Designing an antibody Fv against a YCII-related domain-containing protein

The target is a YCII-related domain-containing protein from Cyanophyceae.

Target sequence: MAWFVKLEEGIVTKARFDAVVPEHLAWLAQLERQGHRPVSGYWADRRGCNGDGAGGMLLFWADSWEEADALVRQDPLIRHGCVRWTLHAWTTVFGSPGAH

Starting antibody, numbered sequentially along its heavy (HC) and light (LC) chains: VH: DVQLQESGPSLVKPSQTLSLTCSVTGDSVEFGYWSWIRKFPGNRLEYMGYVYYDGSTLYNPSLKSRISITRDTSKNQYYLDLNSVTTEDTATYYCANSSETYWGQGTLVTVSA VL: DIVLTQSPATLSVTPGNSVSLSCRASQSISFSLHWYQQKSHESPRLLIKYSDTLESGIPSRFRGRGRGTRFRLSINSVETEDFGMYFCQQLFSRLPTFGGGTKLEIK

None of these antibodies has been made or tested, so every structure and binding outcome is a prediction.

Q: If a variant with lysine in place of HC Phe31 were built, would it beat the starting design?

A: Probably not; it is predicted to fall far short. The phenylalanine only grazes the target's Arg16 and His80, yet with lysine no reliable binding pose emerges. A positive charge may be unwelcome so near Arg16. The starting design remains the current lead.

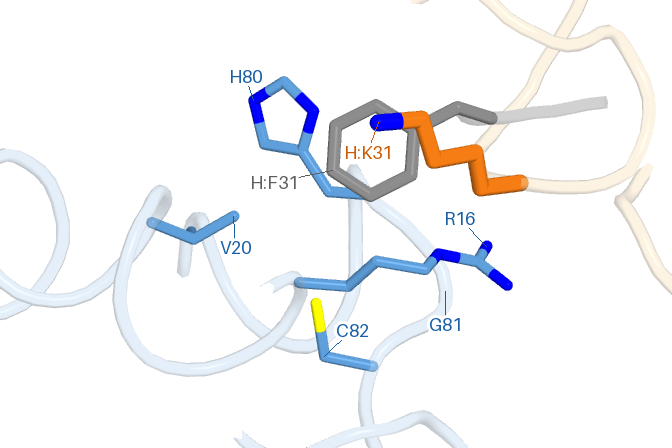
Lysine in place of HC Phe31 near Arg16 and His80, with the old side chain gray, the new one orange and target residues blue. Each close-up shows one of several predicted models, with close polar atoms joined by dashes; a bond that most other predictions lack is treated as absent in the text.

Q: Is asparagine in place of HC Tyr53 harmful or helpful?

A: Helpful, the model suggests. Tyrosine simply rests against Gly81 in a target loop, whereas the smaller amide also hydrogen-bonds to its backbone. HC Phe31, Tyr33 and Tyr52 all gain contacts, perhaps because the loop can sit closer, though LC Leu91 loses a hydrogen bond. This variant becomes the current lead.

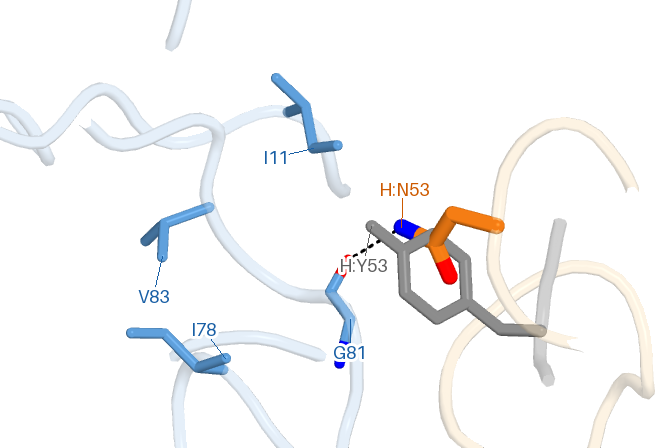
Asparagine in place of HC Tyr53, near target Ile78 and Gly81.

Q: How does lysine in place of HC Asn53 affect the favourability of binding?

A: It goes down sharply in the prediction. Asparagine's hold on target Gly81 gives way to a complex with no dependable pose. A long, charged side chain may fit this loop poorly, and the swap is dropped.

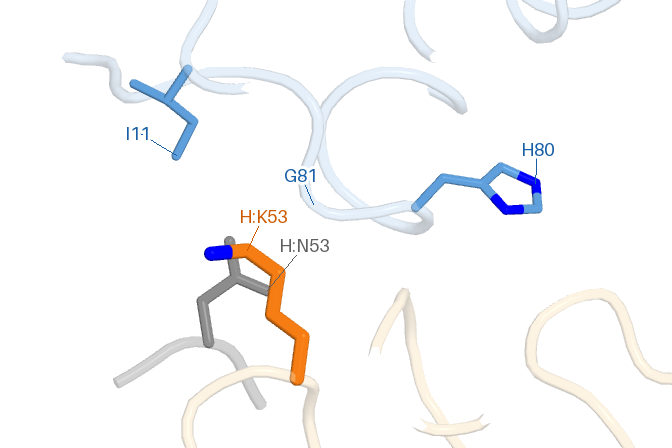
Lysine in place of HC Asn53, near target His80 and Gly81.

Q: Take arginine in place of HC Asn53, alanine in place of HC Ser99 and lysine in place of LC Arg94. Which binds more strongly, this variant or the current lead?

A: The current lead, by a wide predicted margin. Arginine keeps the bond to target Gly81 and reaches Ile11, but HC Tyr33 and Tyr52 lose hydrogen bonds to the backbone of target Arg79 and Ile78. HC Ala99 remains peripheral, and LC Lys94 still puts positive charge beside target Arg73. A new salt bridge from HC Glu100 to Arg79 evidently does not compensate. No single swap can be blamed, and none is kept.

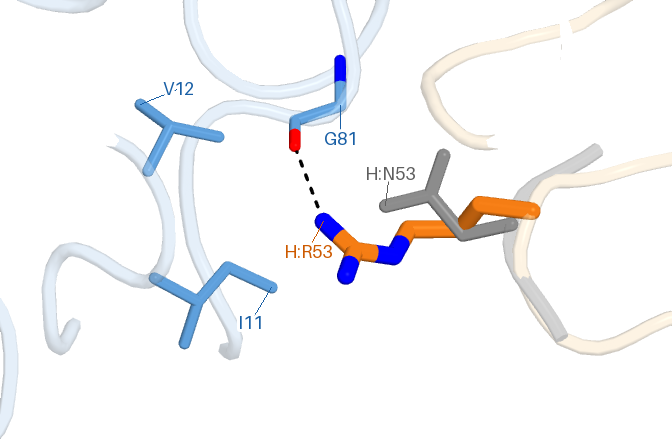
Arginine in place of HC Asn53, near target Ile11 and Gly81.

Q: Will the target be held less tightly with histidine in place of LC Ser30?

A: Yes, less tightly, as modelled. Both residues touch and hydrogen-bond to target Glu67, but LC Arg67 loses its salt bridge to that glutamate and its hydrogen bond to target His36. The ring may crowd this polar network, so serine stays.

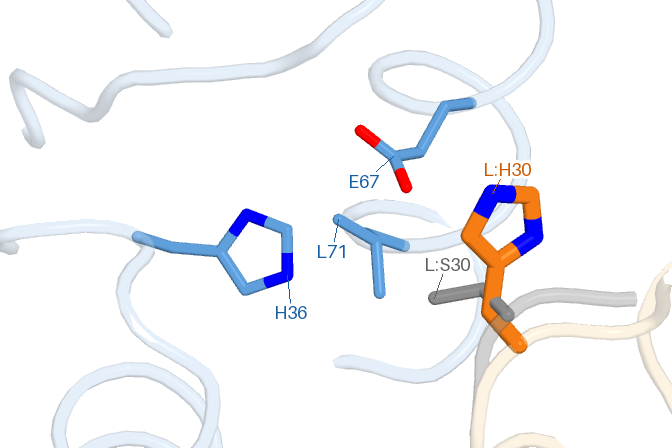
Histidine in place of LC Ser30, near target His36 and Glu67.

Q: With tryptophan in place of HC Phe31, glutamine in place of HC Ser98 and alanine in place of LC Ser32, is the variant a stronger or weaker binder?

A: Stronger, by prediction. The broader tryptophan ring keeps target Val12 and Arg16 and trades Gly81 for hydrophobic Ile11. Glutamine gives up one hydrogen bond to target Arg79 but lies against both Arg79 and His80. Alanine forfeits serine's hydrogen bond to target Gln74. The swaps cannot be credited separately, and all three enter the current lead.

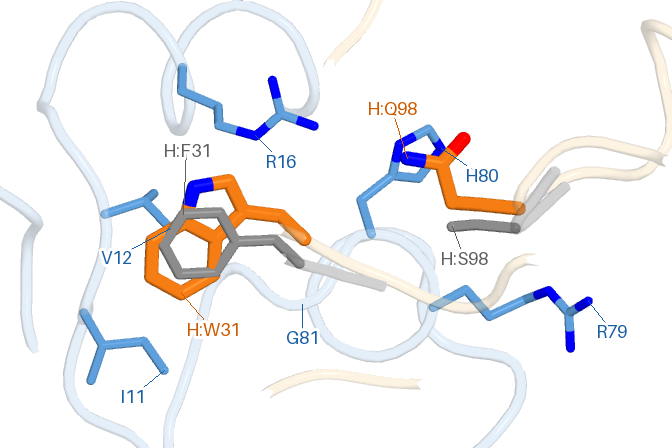
Tryptophan in place of HC Phe31 and glutamine in place of HC Ser98, near target Ile11, Val12, Arg16, Arg79 and His80.

Q: Would a variant with asparagine in place of HC Gln98, lysine in place of LC Ser30 and glutamine in place of LC Tyr50 outdo the current lead?

A: Probably not; it is expected to bind more weakly. The shorter asparagine hardly reaches target Arg79. Glutamine loses the tyrosine's packing on target Trp27 and Gln30 and its bond to Gln74, while LC Thr53 loses its hydrogen bonds. Lysine gains a salt bridge to target Glu67, apparently too little to offset these losses. All three swaps are set aside.

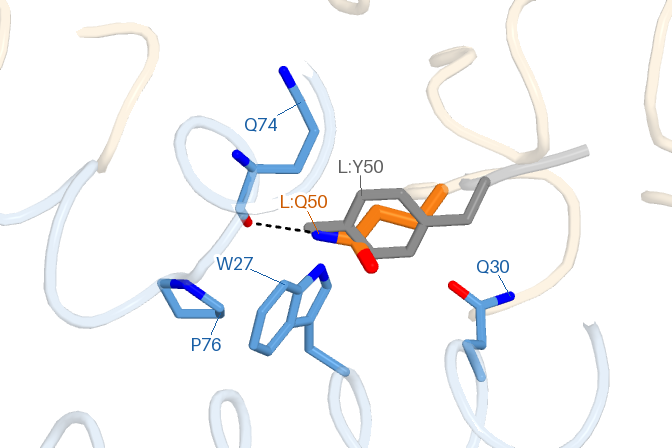
Glutamine in place of LC Tyr50, near target Trp27, Gln30 and Gln74.

Q: Does serine in place of LC Phe92 help or harm?

A: It does great harm, according to the model. Phenylalanine covers Glu66, Glu67 and Ala70 on a target helix, a surface that serine scarcely reaches. LC Ser30 also loses its hold on Glu67, suggesting that the ring supports its neighbours. Phenylalanine stays.

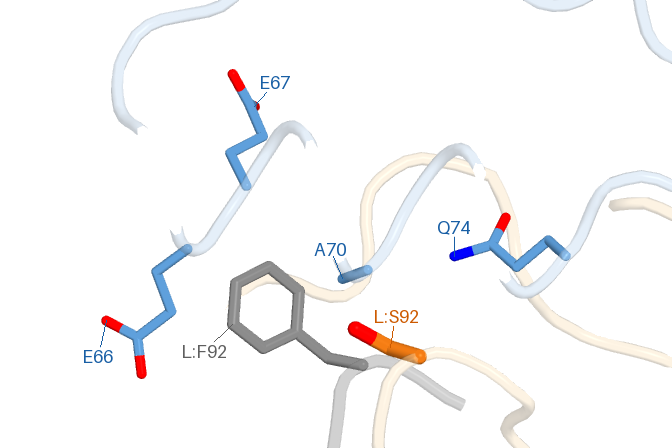
Serine in place of LC Phe92, near target Glu66, Glu67 and Ala70.

Q: What does leucine in place of LC Ala32 do to the favourability of binding?

A: It is computed to go up. Alanine only brushes target Gln74, while leucine nestles against Ala70, Leu71 and Gln74, probably filling a partly hydrophobic gap. LC Tyr50 and Leu91 also gain hydrogen bonds to Gln74. This variant becomes the current lead.

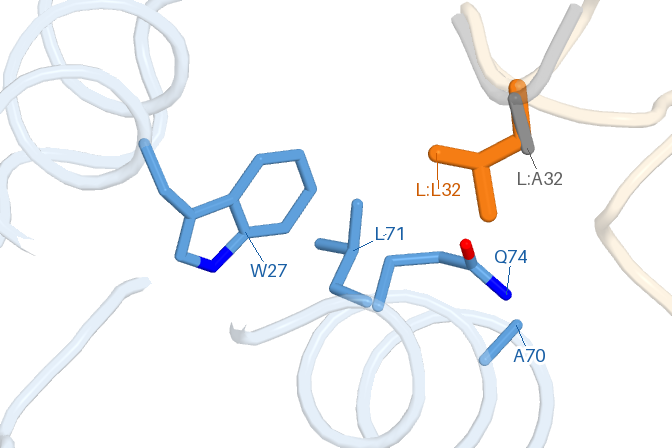
Leucine in place of LC Ala32, near target Ala70, Leu71 and Gln74.

Q: Rank threonine in place of HC Ser28 against the current lead: which binds more strongly?

A: Neither; the predictions look equivalent. Both residues skim target Arg16, so the extra methyl group seems to have little to do. Serine stays.

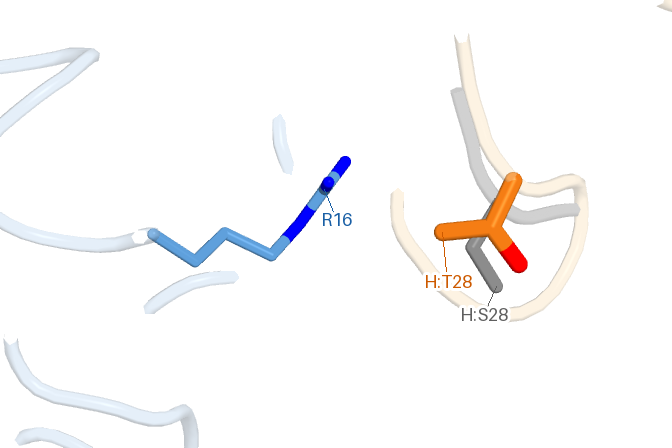
Threonine in place of HC Ser28, near target Arg16.

Q: Will phenylalanine in place of LC Leu32 loosen the hold on the target?

A: Yes, a looser hold is predicted. The ring meets the same three target residues as leucine, but LC Phe31 loses contact with target Leu31, and LC Asp52 and Arg67 each lose a hydrogen bond. It may be too bulky for the gap, so leucine stays.

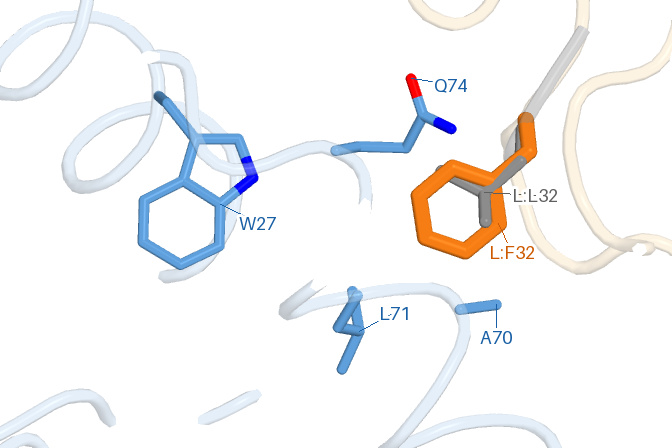
Phenylalanine in place of LC Leu32, near target Ala70, Leu71 and Gln74.

Q: Does leucine in place of LC Tyr50 make a stronger or weaker binder?

A: Neither; it is modelled as about on par. Leucine keeps the packing and backbone hydrogen bond with target Gln30 but drops tyrosine's contacts with Gln74, which therefore seem dispensable. The current lead keeps tyrosine.

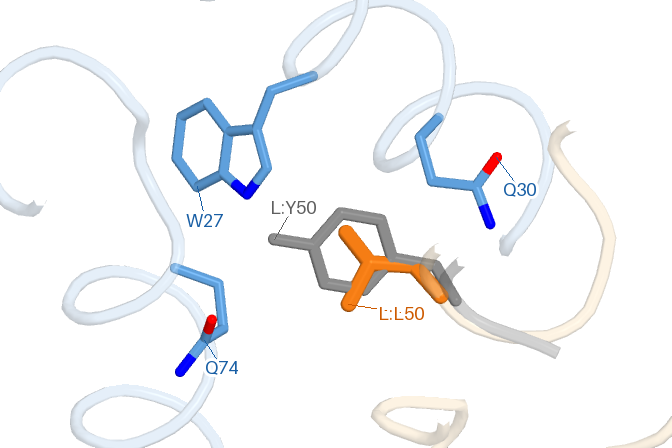
Leucine in place of LC Tyr50, near target Gln30 and Gln74.

Q: Would a variant with serine in place of HC Asn53 beat the current lead?

A: Probably not; they are predicted to be even. Serine loses the hydrogen bond to target Gly81, and HC Tyr33 loses its backbone bond to target Arg79. Asparagine stays, but its advantage over tyrosine may owe more to compactness than to hydrogen bonding.

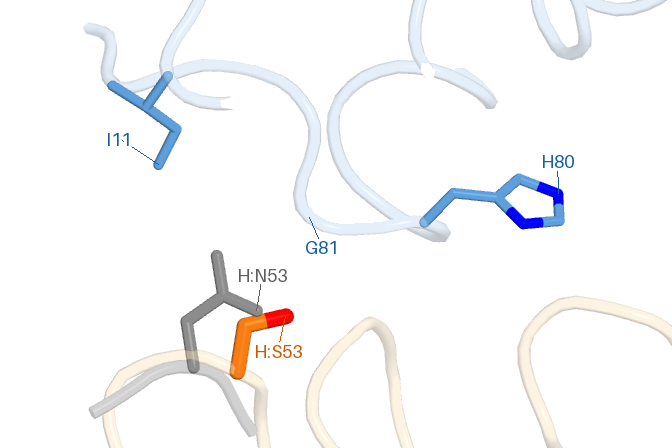
Serine in place of HC Asn53, near target His80 and Gly81.

Q: Are tyrosine in place of HC Ser28, asparagine in place of HC Gly32 and methionine in place of LC Leu32 together harmful or helpful?

A: Harmful, the model indicates. Tyrosine finds no steady partner, asparagine gains contacts with target Arg79 and His80, and methionine touches the same residues as leucine. However, HC Asp27 loses its salt bridge to target Arg16, and HC Trp31 leaves Ile11 and Val12. The first heavy-chain binding loop may have shifted, though no one swap can be singled out. None is kept.

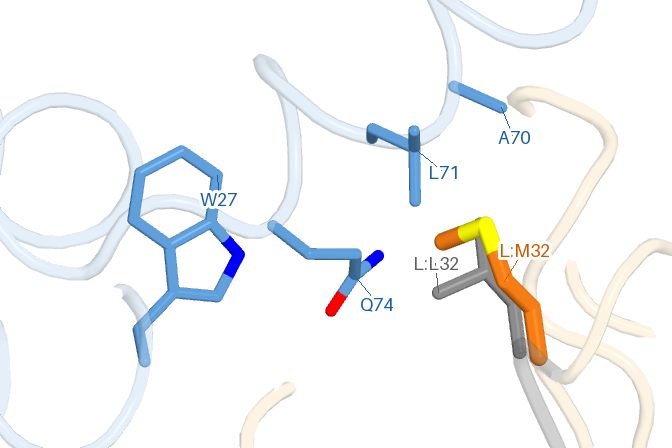
Methionine in place of LC Leu32, near target Ala70, Leu71 and Gln74.

Q: How is the favourability of binding affected by methionine in place of HC Ser99?

A: It is essentially unaffected in the prediction. Serine is barely within reach of target Glu23 and Arg79, while methionine lies against Arg79. The added contact brings no clear benefit, and serine stays.

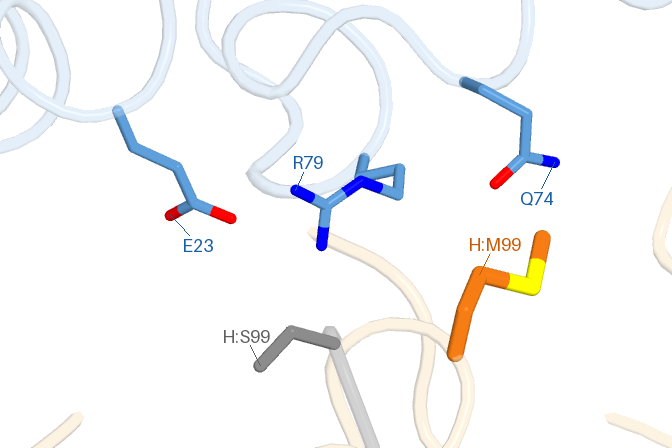
Methionine in place of HC Ser99, near target Glu23 and Arg79.

Q: Which ranks higher for binding, glutamate in place of LC Asp52 or the current lead?

A: Neither; they look alike as modelled. The longer acid keeps the salt bridge to target Arg33 and moves its hydrogen bond from Gln30 to Gln34, while LC Thr53 loses its bond to Arg33. The retained charge may explain the tie. Aspartate stays.

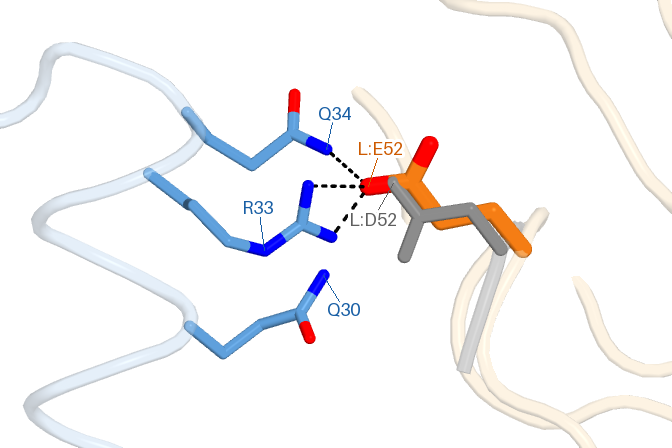
Glutamate in place of LC Asp52, near target Gln30, Arg33 and Gln34.

Q: Will the target be bound less tightly with arginine in place of HC Ser99?

A: No, about equally tightly, by prediction. Arginine lies against target Arg79 despite their like charges, and LC Tyr50 gains a hydrogen bond to Arg79. The position seems tolerant, and serine stays.

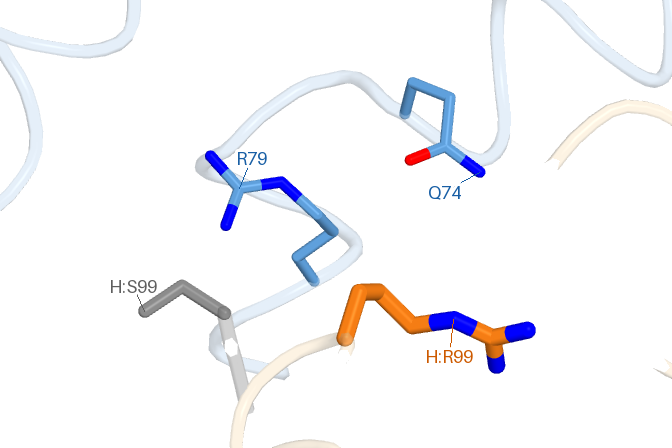
Arginine in place of HC Ser99 near target Gln74 and Arg79, with the old binder laid onto the new pose.

Q: Is a variant with phenylalanine in place of HC Trp31 a stronger or weaker binder?

A: Neither; the two are predicted to be roughly level. Phenylalanine loses target Ile11 but still covers Val12 and Arg16. Either ring seems sufficient, which suggests tryptophan was not the main source of the earlier three-swap gain. Tryptophan stays.

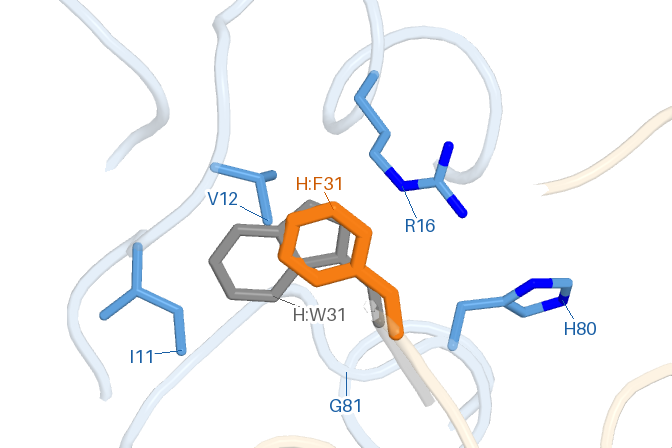
Phenylalanine in place of HC Trp31, near target Ile11, Val12 and Arg16.

The best design overall is the current lead, predicted to bind far better than the start. It carries tryptophan in place of HC Phe31, asparagine in place of HC Tyr53, glutamine in place of HC Ser98 and leucine in place of LC Ser32.

Final sequences: VH: DVQLQESGPSLVKPSQTLSLTCSVTGDSVEWGYWSWIRKFPGNRLEYMGYVYNDGSTLYNPSLKSRISITRDTSKNQYYLDLNSVTTEDTATYYCANQSETYWGQGTLVTVSA VL: DIVLTQSPATLSVTPGNSVSLSCRASQSISFLLHWYQQKSHESPRLLIKYSDTLESGIPSRFRGRGRGTRFRLSINSVETEDFGMYFCQQLFSRLPTFGGGTKLEIK

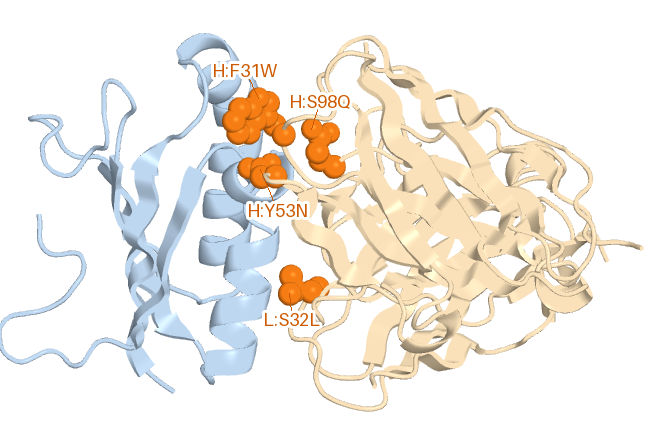
The final complex, with the target pale blue, the binder pale orange and side chains that differ from the start as orange spheres.

Along the target's helices, the predictions favour the ring of LC Phe92 over Glu66, Glu67 and Ala70, and a medium-sized hydrophobic residue such as LC Leu32 against Ala70, Leu71 and Gln74. LC Phe31 adds packing around target Leu31. Around this core, they favour small LC Ser30 with LC Arg67 at target Glu67, an acid at LC 52 facing target Arg33, and tyrosine or leucine at LC 50.

On the heavy chain, they favour an aromatic ring at HC 31 over target Val12 and Arg16, and a compact polar residue at HC 53 beside target Gly81. HC Tyr33, Tyr52 and Gln98 hold the target's Ile78 to His80 stretch, while HC 99 tolerates varied side chains.

The predictions argue against lysine at HC 31 or 53, histidine at LC 30, phenylalanine at LC 32 and shrinking LC Phe92 to serine. They favour swaps that fill space while leaving neighbouring contacts intact.